# A Nanobody Against L-Rhamnose Mutarotase

An arginine flanked by acidic residues stood out on one helix of the target, L-rhamnose mutarotase from Eubacteriales, beside a pocket of aliphatic and aromatic side chains. All structures and binding effects described here were computed, and are presumably reasonable estimates rather than measurements.

Target sequence: MKRTGIYFEVRENKREAYIQAHENIWPEMREVLNEAGIRNYSIWNLGRKLFAYYETDDEERMQAVLDSSKVYADWRERMEEFVYIEETAGRKEWPMELVFFNQGEEKEVL

Starting nanobody: QVQLQESGGGLVQPGGSLRLSCAASGRISDNADMGWFRQAPGKGREFVASIRLRSGRTDYTDSVKGRFTISRDNAKNTMYLQMNNLKPEDTATYYCARWGSMFFGMTEEGVTHWGQGTQVTVSS

The predicted pose of the binder on its target:
């Protein structure tokens, strides 16, 4: 299981549109995420800052599914309207270091 | 598996031009992002240019804007970097790179596939 954190930024005046796009995510895009084996995918927002987290146990499969998906290609193109992609030196997107993880355990109460 | 191989490096006088090529061993999806990094002696590897293969959108580090042009040839599965008006400061090993599909930014940490590098030397 690999756990990945990504920092990136929403474009000026695009925060609400970005949020609404994810609230109304295409059902087909959910299917792509599931086929790719992307688990516990969450995106967090503070001002213009965005923090994504996801898990995968097969990065090669994830890459192959995403690379071959027309739905994902259309989704990526849509997201370019909302997020900065044109400058890396300005901290537009960064892989984040995982500092701590507690898996947690649920005890049955039945 | 995709493997990347650079070519086109060499020795050139200041003000000269070179064209680097990056050939991929397998088909590169239009969902992929590709680009170039460079590493001068005694320095870290730095971003040079990128291209979004689906949209054709390009980005450049400030020091190469107006002099370098990144492009692709879908029919030949090849990405190019046209380098014009070369300066001694452009002397470096140039690496072809491909980013993972979950990354939108063009950081070194997001690169999933690297070429072996090709040397560019601009004599003063």

Numbering runs sequentially along each chain. That arginine, target Arg76, began in a salt bridge with Asp33 of the binder's CDR1. CDR2 lay near target Glu77 and Ile85, while CDR3 placed Met102 in the pocket. Each step mutated the incumbent, the best binder so far, and was judged against it.

## The pocket and its rim

Step 1 combined R52V in CDR2 with M102K and M106D in CDR3. Affinity was estimated to be far lower than that of the starting design, and no reliable pose emerged. Binder Met102 had nestled among target Ile38, Tyr41, Tyr54, Met62 and Leu66, where burying a lysine's charge would probably be costly. Binder Arg52 and, marginally, Met106 had touched target Ile85, so their replacement may have contributed.

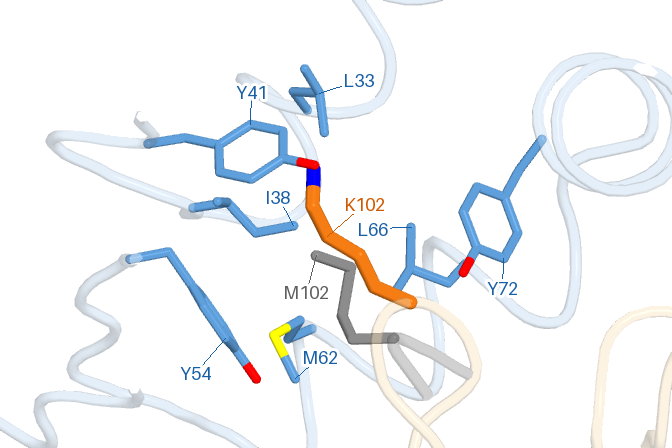
M102K among target Ile38, Tyr41, Tyr54, Met62 and Leu66, with the old side chain gray, the new one orange and target residues blue. The close-ups each come from a single predicted structure, whose polar contacts are dashed; the description keeps to bonds found in a majority of the models.

Step 2 made F104W in CDR3, and the variant was expected to bind more tightly, becoming the incumbent. Tryptophan kept phenylalanine's contacts with target Arg76 and Met79 and its backbone hydrogen bond to Glu93, while exchanging Ile85 for Phe8 and Val83. The larger ring presumably filled this hydrophobic recess more completely.

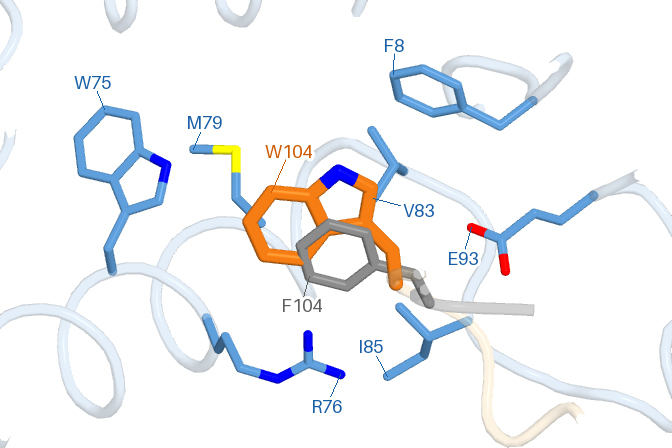
F104W beside target Phe8, Arg76, Met79 and Val83.

In step 3, S55T, W99A, W104R and M106R together greatly hindered predicted binding. The variant could not be placed with confidence. Arginine likely suited the recess around target Phe8 poorly, although the set also altered binder Ser55, which had hydrogen-bonded to target Glu80.

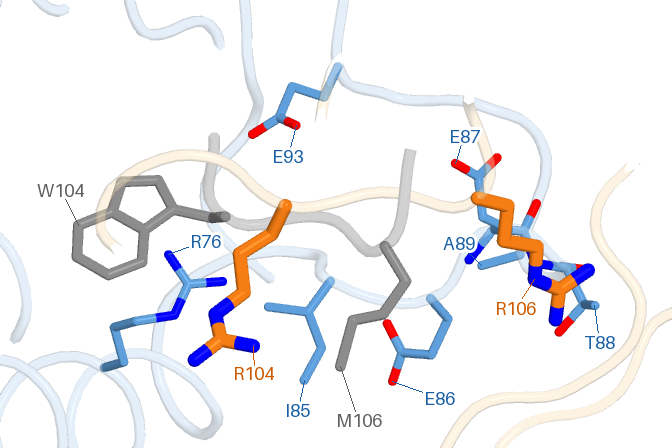
W104R and M106R, laid onto the earlier design's pose, near target Arg76, Ile85 and Glu93.

## The flanks of CDR3

Step 4 modeled S101R, G105P, T107G and E108D, which appeared to impair binding severely and left the pose uncertain. The binder's backbone had hydrogen-bonded to target Tyr72 and Arg76 at Ser101, Glu93 at Gly105, and Glu87 at Thr107. Proline lacks an amide hydrogen and restricts the backbone, so it may have disrupted this arrangement.

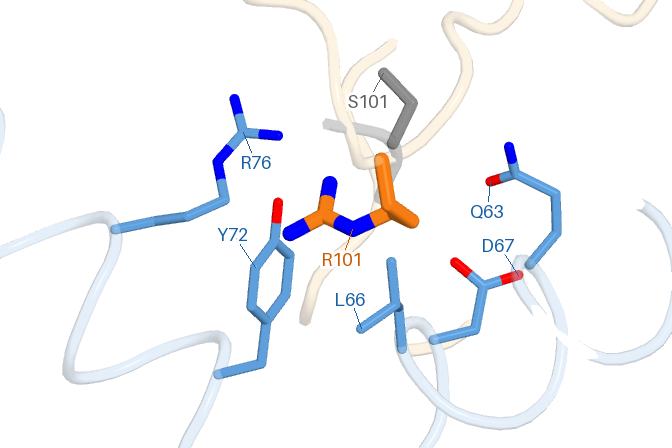
S101R near target Gln63, Asp67, Tyr72 and Arg76.

Step 5 introduced D30E, R98S and W99M, and estimated affinity fell far below the incumbent's. Binder positions 30 and 99 made no lasting target contact before or after. Serine at 98 gave up the salt bridge to target Asp67, a plausible cause, though loop shape may also have changed.

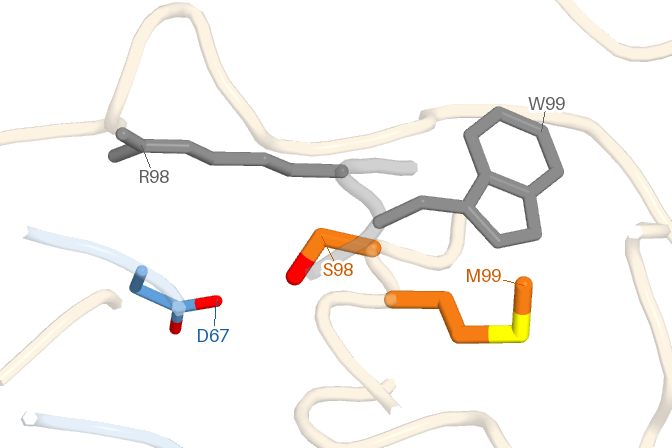
R98S and W99M with target Asp67.

The step 6 variant, carrying R52S, R98P, T107S and E109R, was predicted to bind far less tightly. No dependable pose was found. The mutations removed the binder's partner for target Asp67 and reversed the charge of binder Glu109, previously paired with target Arg91, suggesting a poorer electrostatic match.

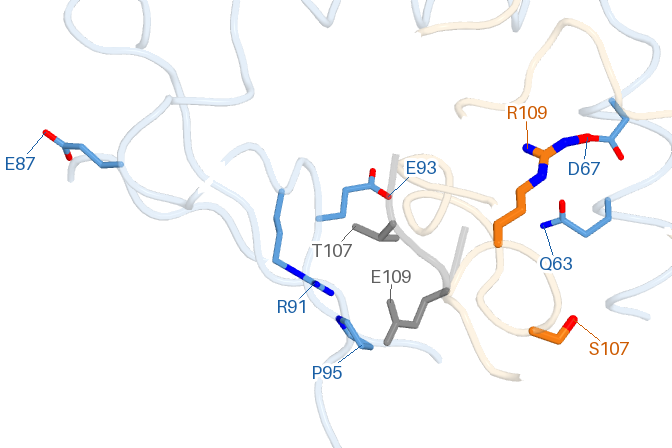
E109R and T107S near target Glu87, Arg91, Glu93 and Pro95.

In step 7, S101H, F103H and T107M helped predicted binding, and all were carried forward. Binder Ser101 had offered only backbone bonds, whereas His101 lay against target Gln63, Leu66, Asp67 and Tyr72 and hydrogen-bonded to the last two. Binder Met107 traded a backbone bond to target Glu87 for packing against Glu93 and Trp94. These gains apparently outweighed the packing that position 103 lost against target Ile6, Glu93 and Pro95, but no mutation was tested alone.

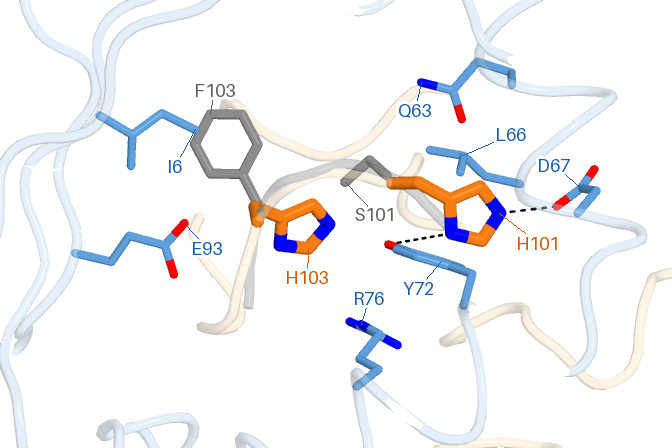
S101H and F103H near target Ile6, Gln63, Asp67, Tyr72 and Arg76.

## The polar periphery

Step 8 modeled S29N, R52S, S55A and H103R, which appeared to impair binding. Binder position 29 lost its hydrogen bond to the backbone of target Asp67, and position 52 kept only a hydrogen bond in place of its salt bridge to Glu80. Binder Arg103 also approached target Arg76, probably adding repulsion.

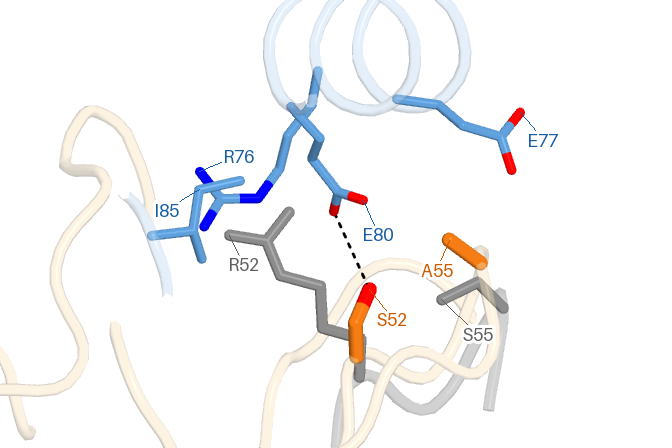
R52S and S55A near target Arg76, Glu77, Glu80 and Ile85.

Step 9 made T112I in CDR3, with affinity estimated to be close to the incumbent's. Isoleucine reached target Gln63, which threonine had not steadily touched, but this peripheral contact seemed to add little. The incumbent stayed.

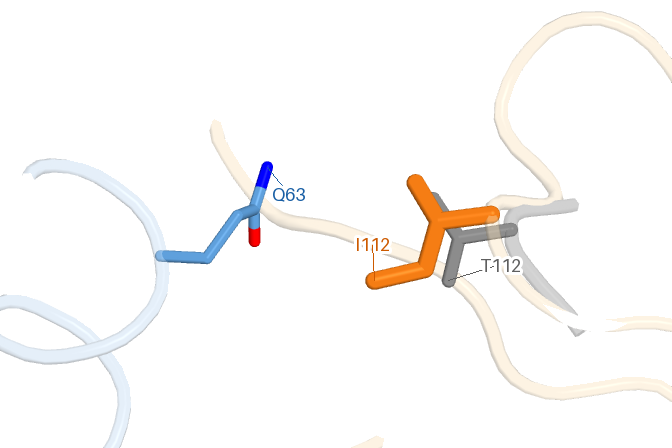
T112I beside target Gln63.

The R57H variant of step 10 was expected to bind about as well as the incumbent and was not adopted. This CDR2 position still rested on target Ile85 but lost salt bridges to Glu80 and Glu86. Relief from repulsion by target Arg11, and a hydrogen bond from binder Ser55 to Glu80, may have compensated.

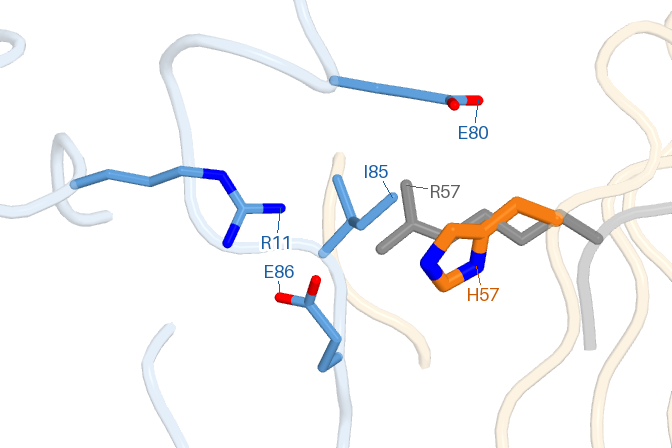
R57H near target Arg11, Glu80, Ile85 and Glu86.

In step 11, D33W, R98N, H103F and G105L sharply hindered computed binding. The complex had no trustworthy pose. Binder Asp33 and Arg98 had paired with target Arg76 and Asp67, respectively, and neutral replacements could not preserve those salt bridges. Leucine at 105 may also have crowded the backbone bond to target Glu93.

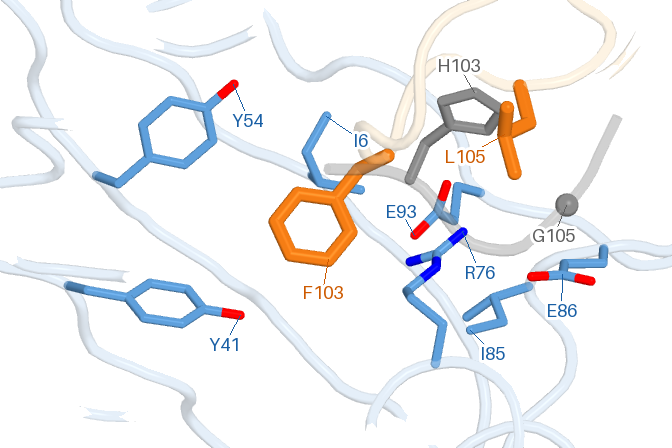
H103F and G105L near target Ile6, Arg76 and Glu93.

Step 12 modeled R54K in CDR2, which appeared to leave binding unaffected, so the incumbent remained. Lysine reproduced arginine's salt bridge to target Asp74, contact with Ala73 and proximity to Lys70, as expected of a substitution that conserves charge.

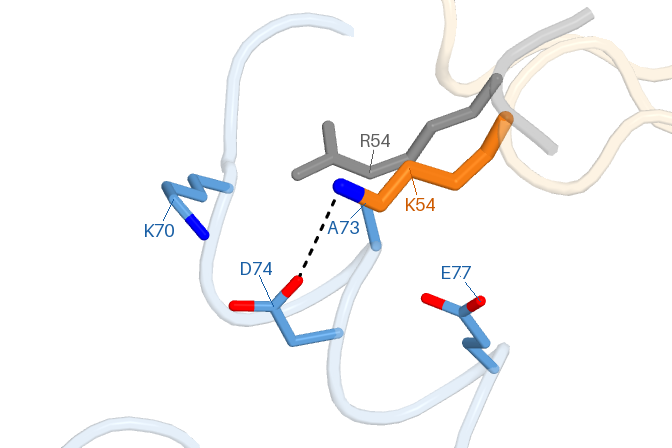
R54K near target Lys70, Ala73 and Asp74.

## The tip of CDR3

Step 13 combined M102I, H103Y, W104V and E109F, and affinity was estimated to be far lower. Binder Ile102 still touched target Tyr54 but missed Ile38, Tyr41, Met62 and Leu66, while Val104 lost target Arg76, Met79 and Val83. Short, branched side chains probably underfilled both cavities, and new packing by the aromatic replacements did not rescue the variant.

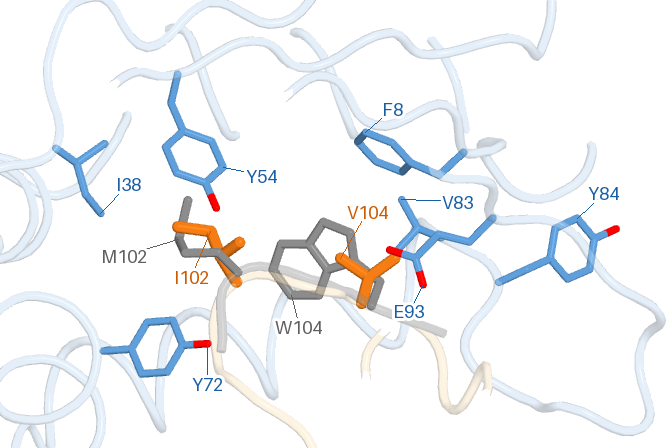
M102I and W104V among target Phe8, Ile38, Tyr54 and Val83.

With H101S, H103F, W104Y and M107T, the step 14 variant was predicted to bind much less tightly. It undid step 7, giving up histidine's broad packing and methionine's contact with target Trp94. Binder Tyr104 also lay against target Ile85 and Glu93 rather than Phe8, Met79 and Val83, perhaps because its hydroxyl was difficult to bury.

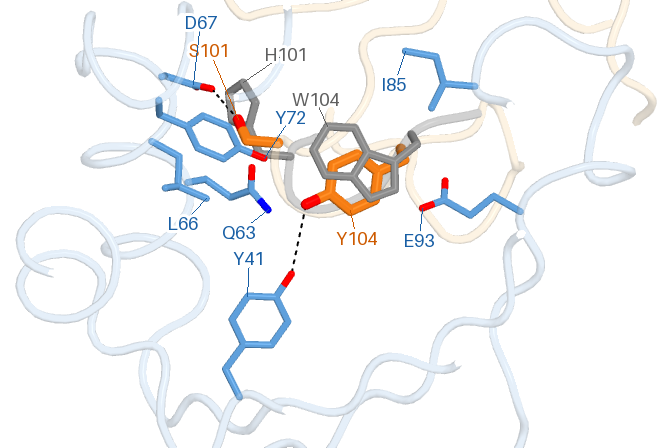
W104Y and H101S near target Gln63, Asp67, Ile85 and Glu93.

In step 15, S55R, H101Y and H103K hindered predicted binding. Binder Tyr101 packed much as histidine had but lost the hydrogen bond to target Tyr72. Binder Lys103 lost its backbone bond to target Arg76 and approached the positively charged Lys2. These costs seemingly exceeded the value of a new salt bridge from binder Arg55 to target Glu77.

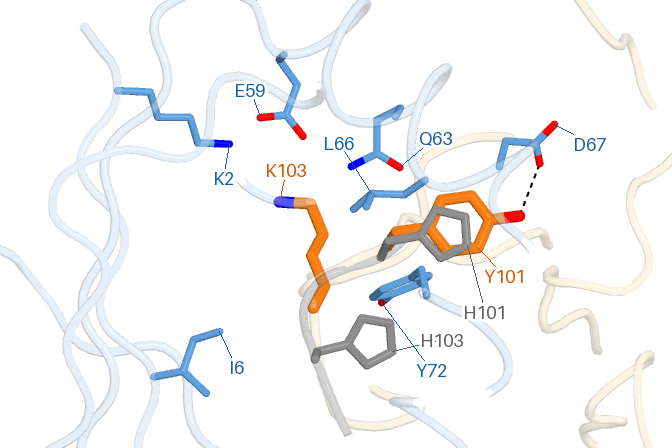
H101Y and H103K near target Lys2, Gln63, Asp67 and Tyr72.

## CDR2 and the acidic helix face

Step 16 modeled R54K, D59R, W99I and T112I, which appeared to enhance binding and gave a new incumbent. Binder Asp59 had sat against target Glu86, whereas Arg59 paired with Glu80 and touched Ile85. Binder Arg52 and Arg57 gained salt bridges to target Glu77, although Lys54 lost the one to Asp74. Binder Ile112 again met target Gln63. Since R54K and T112I had each seemed neutral alone, D59R was a likely contributor, but an indirect effect of W99I, which made no steady contact, could not be excluded.

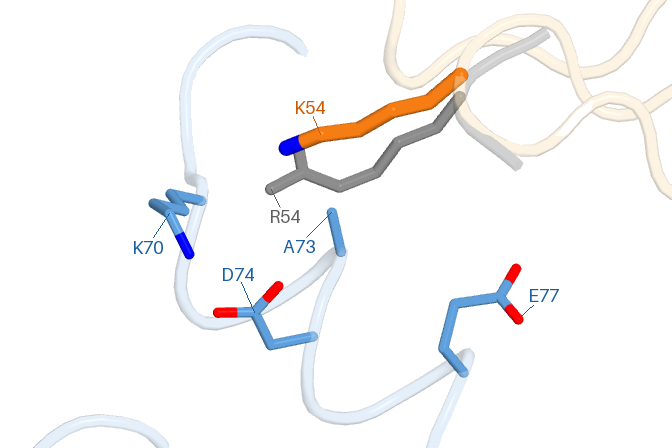
R54K near target Lys70, Ala73, Asp74 and Glu77.

Step 17 introduced K54F, S55K and R57K, and estimated affinity was lower than the incumbent's. Binder Phe54 only grazed the target, while Lys55 paired with target Glu77 and position 57 switched its salt bridge to Glu80. Binder Arg59 neared target Arg76, and His101 lost its bond to target Tyr72, but the contacts did not clearly explain the decline.

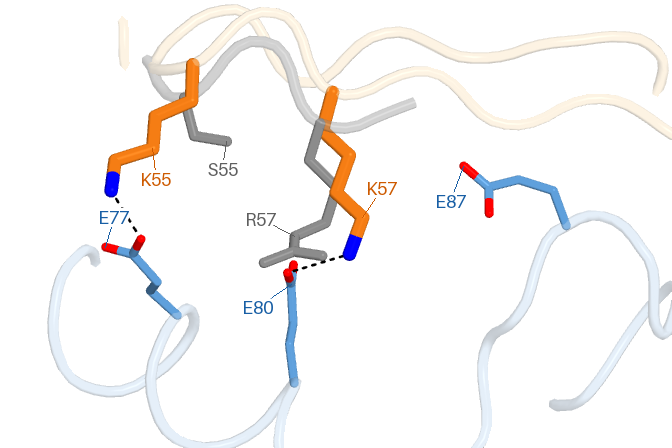
R57K and S55K near target Glu77, Glu80 and Glu87.

The step 18 variant, with R52Y, R57Y, G100Q and W104T, was expected to bind far less tightly. The tyrosines forfeited salt bridges to target Glu77 and Glu80, and binder Gln100 made only glancing contact. Binder Thr104 held target Glu93 but lost Phe8, Met79, Glu80, Val83 and Ile85. Lost charge pairing and lost packing probably both mattered.

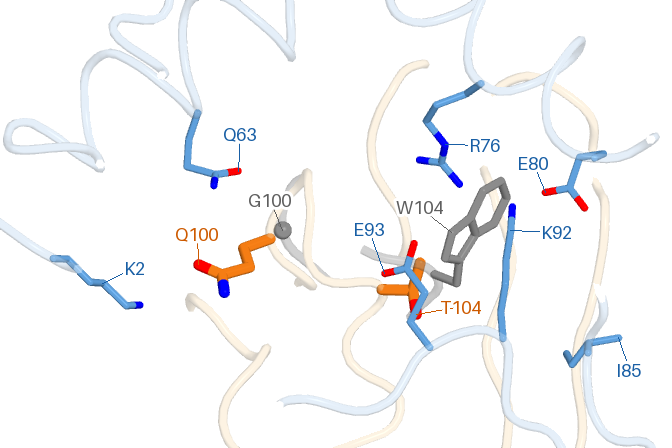
W104T and G100Q near target Gln63, Glu80, Ile85 and Glu93.

## The whole interface

The best design came from step 16 and was predicted to bind far better than the start. It carried R54K, D59R, W99I, S101H, F103H, F104W, T107M and T112I.

Final nanobody: QVQLQESGGGLVQPGGSLRLSCAASGRISDNADMGWFRQAPGKGREFVASIRLKSGRTRYTDSVKGRFTISRDNAKNTMYLQMNNLKPEDTATYYCARIGHMHWGMMEEGVIHWGQGTQVTVSS

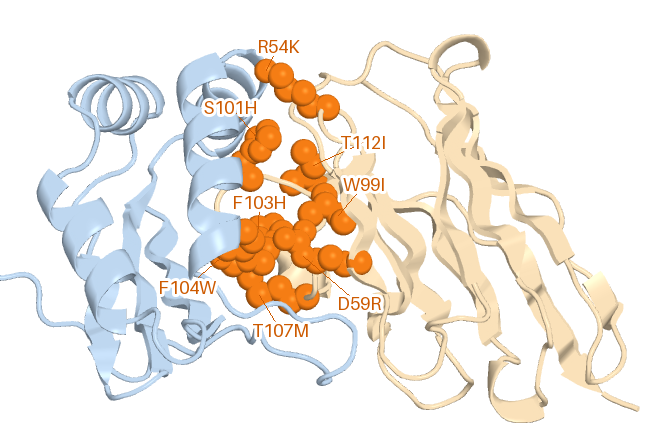
The final complex, with the target pale blue, the binder pale orange and side chains that differ from the start as orange spheres.

The predictions favored a hydrophobic CDR3 core: a long, flexible methionine at binder position 102 for the pocket around target Tyr41 and Tyr54, and tryptophan at 104 against target Phe8, Met79 and Val83. Of the improvements, only the tryptophan was isolated. Grouped mutations supported histidine at 101, methionine at 107 and glycine at 105, where the binder's backbone bonded to target Glu93.

Around that core, they favored complementary charges: binder Asp33 for target Arg76, binder Arg98 for target Asp67, and arginines at 52, 57 and 59 for target Glu77 and Glu80. They disfavored variants with short or charged side chains at 102 or 104, a positive charge at 103 near target Arg76 or Lys2, or the loss of arginine at 98.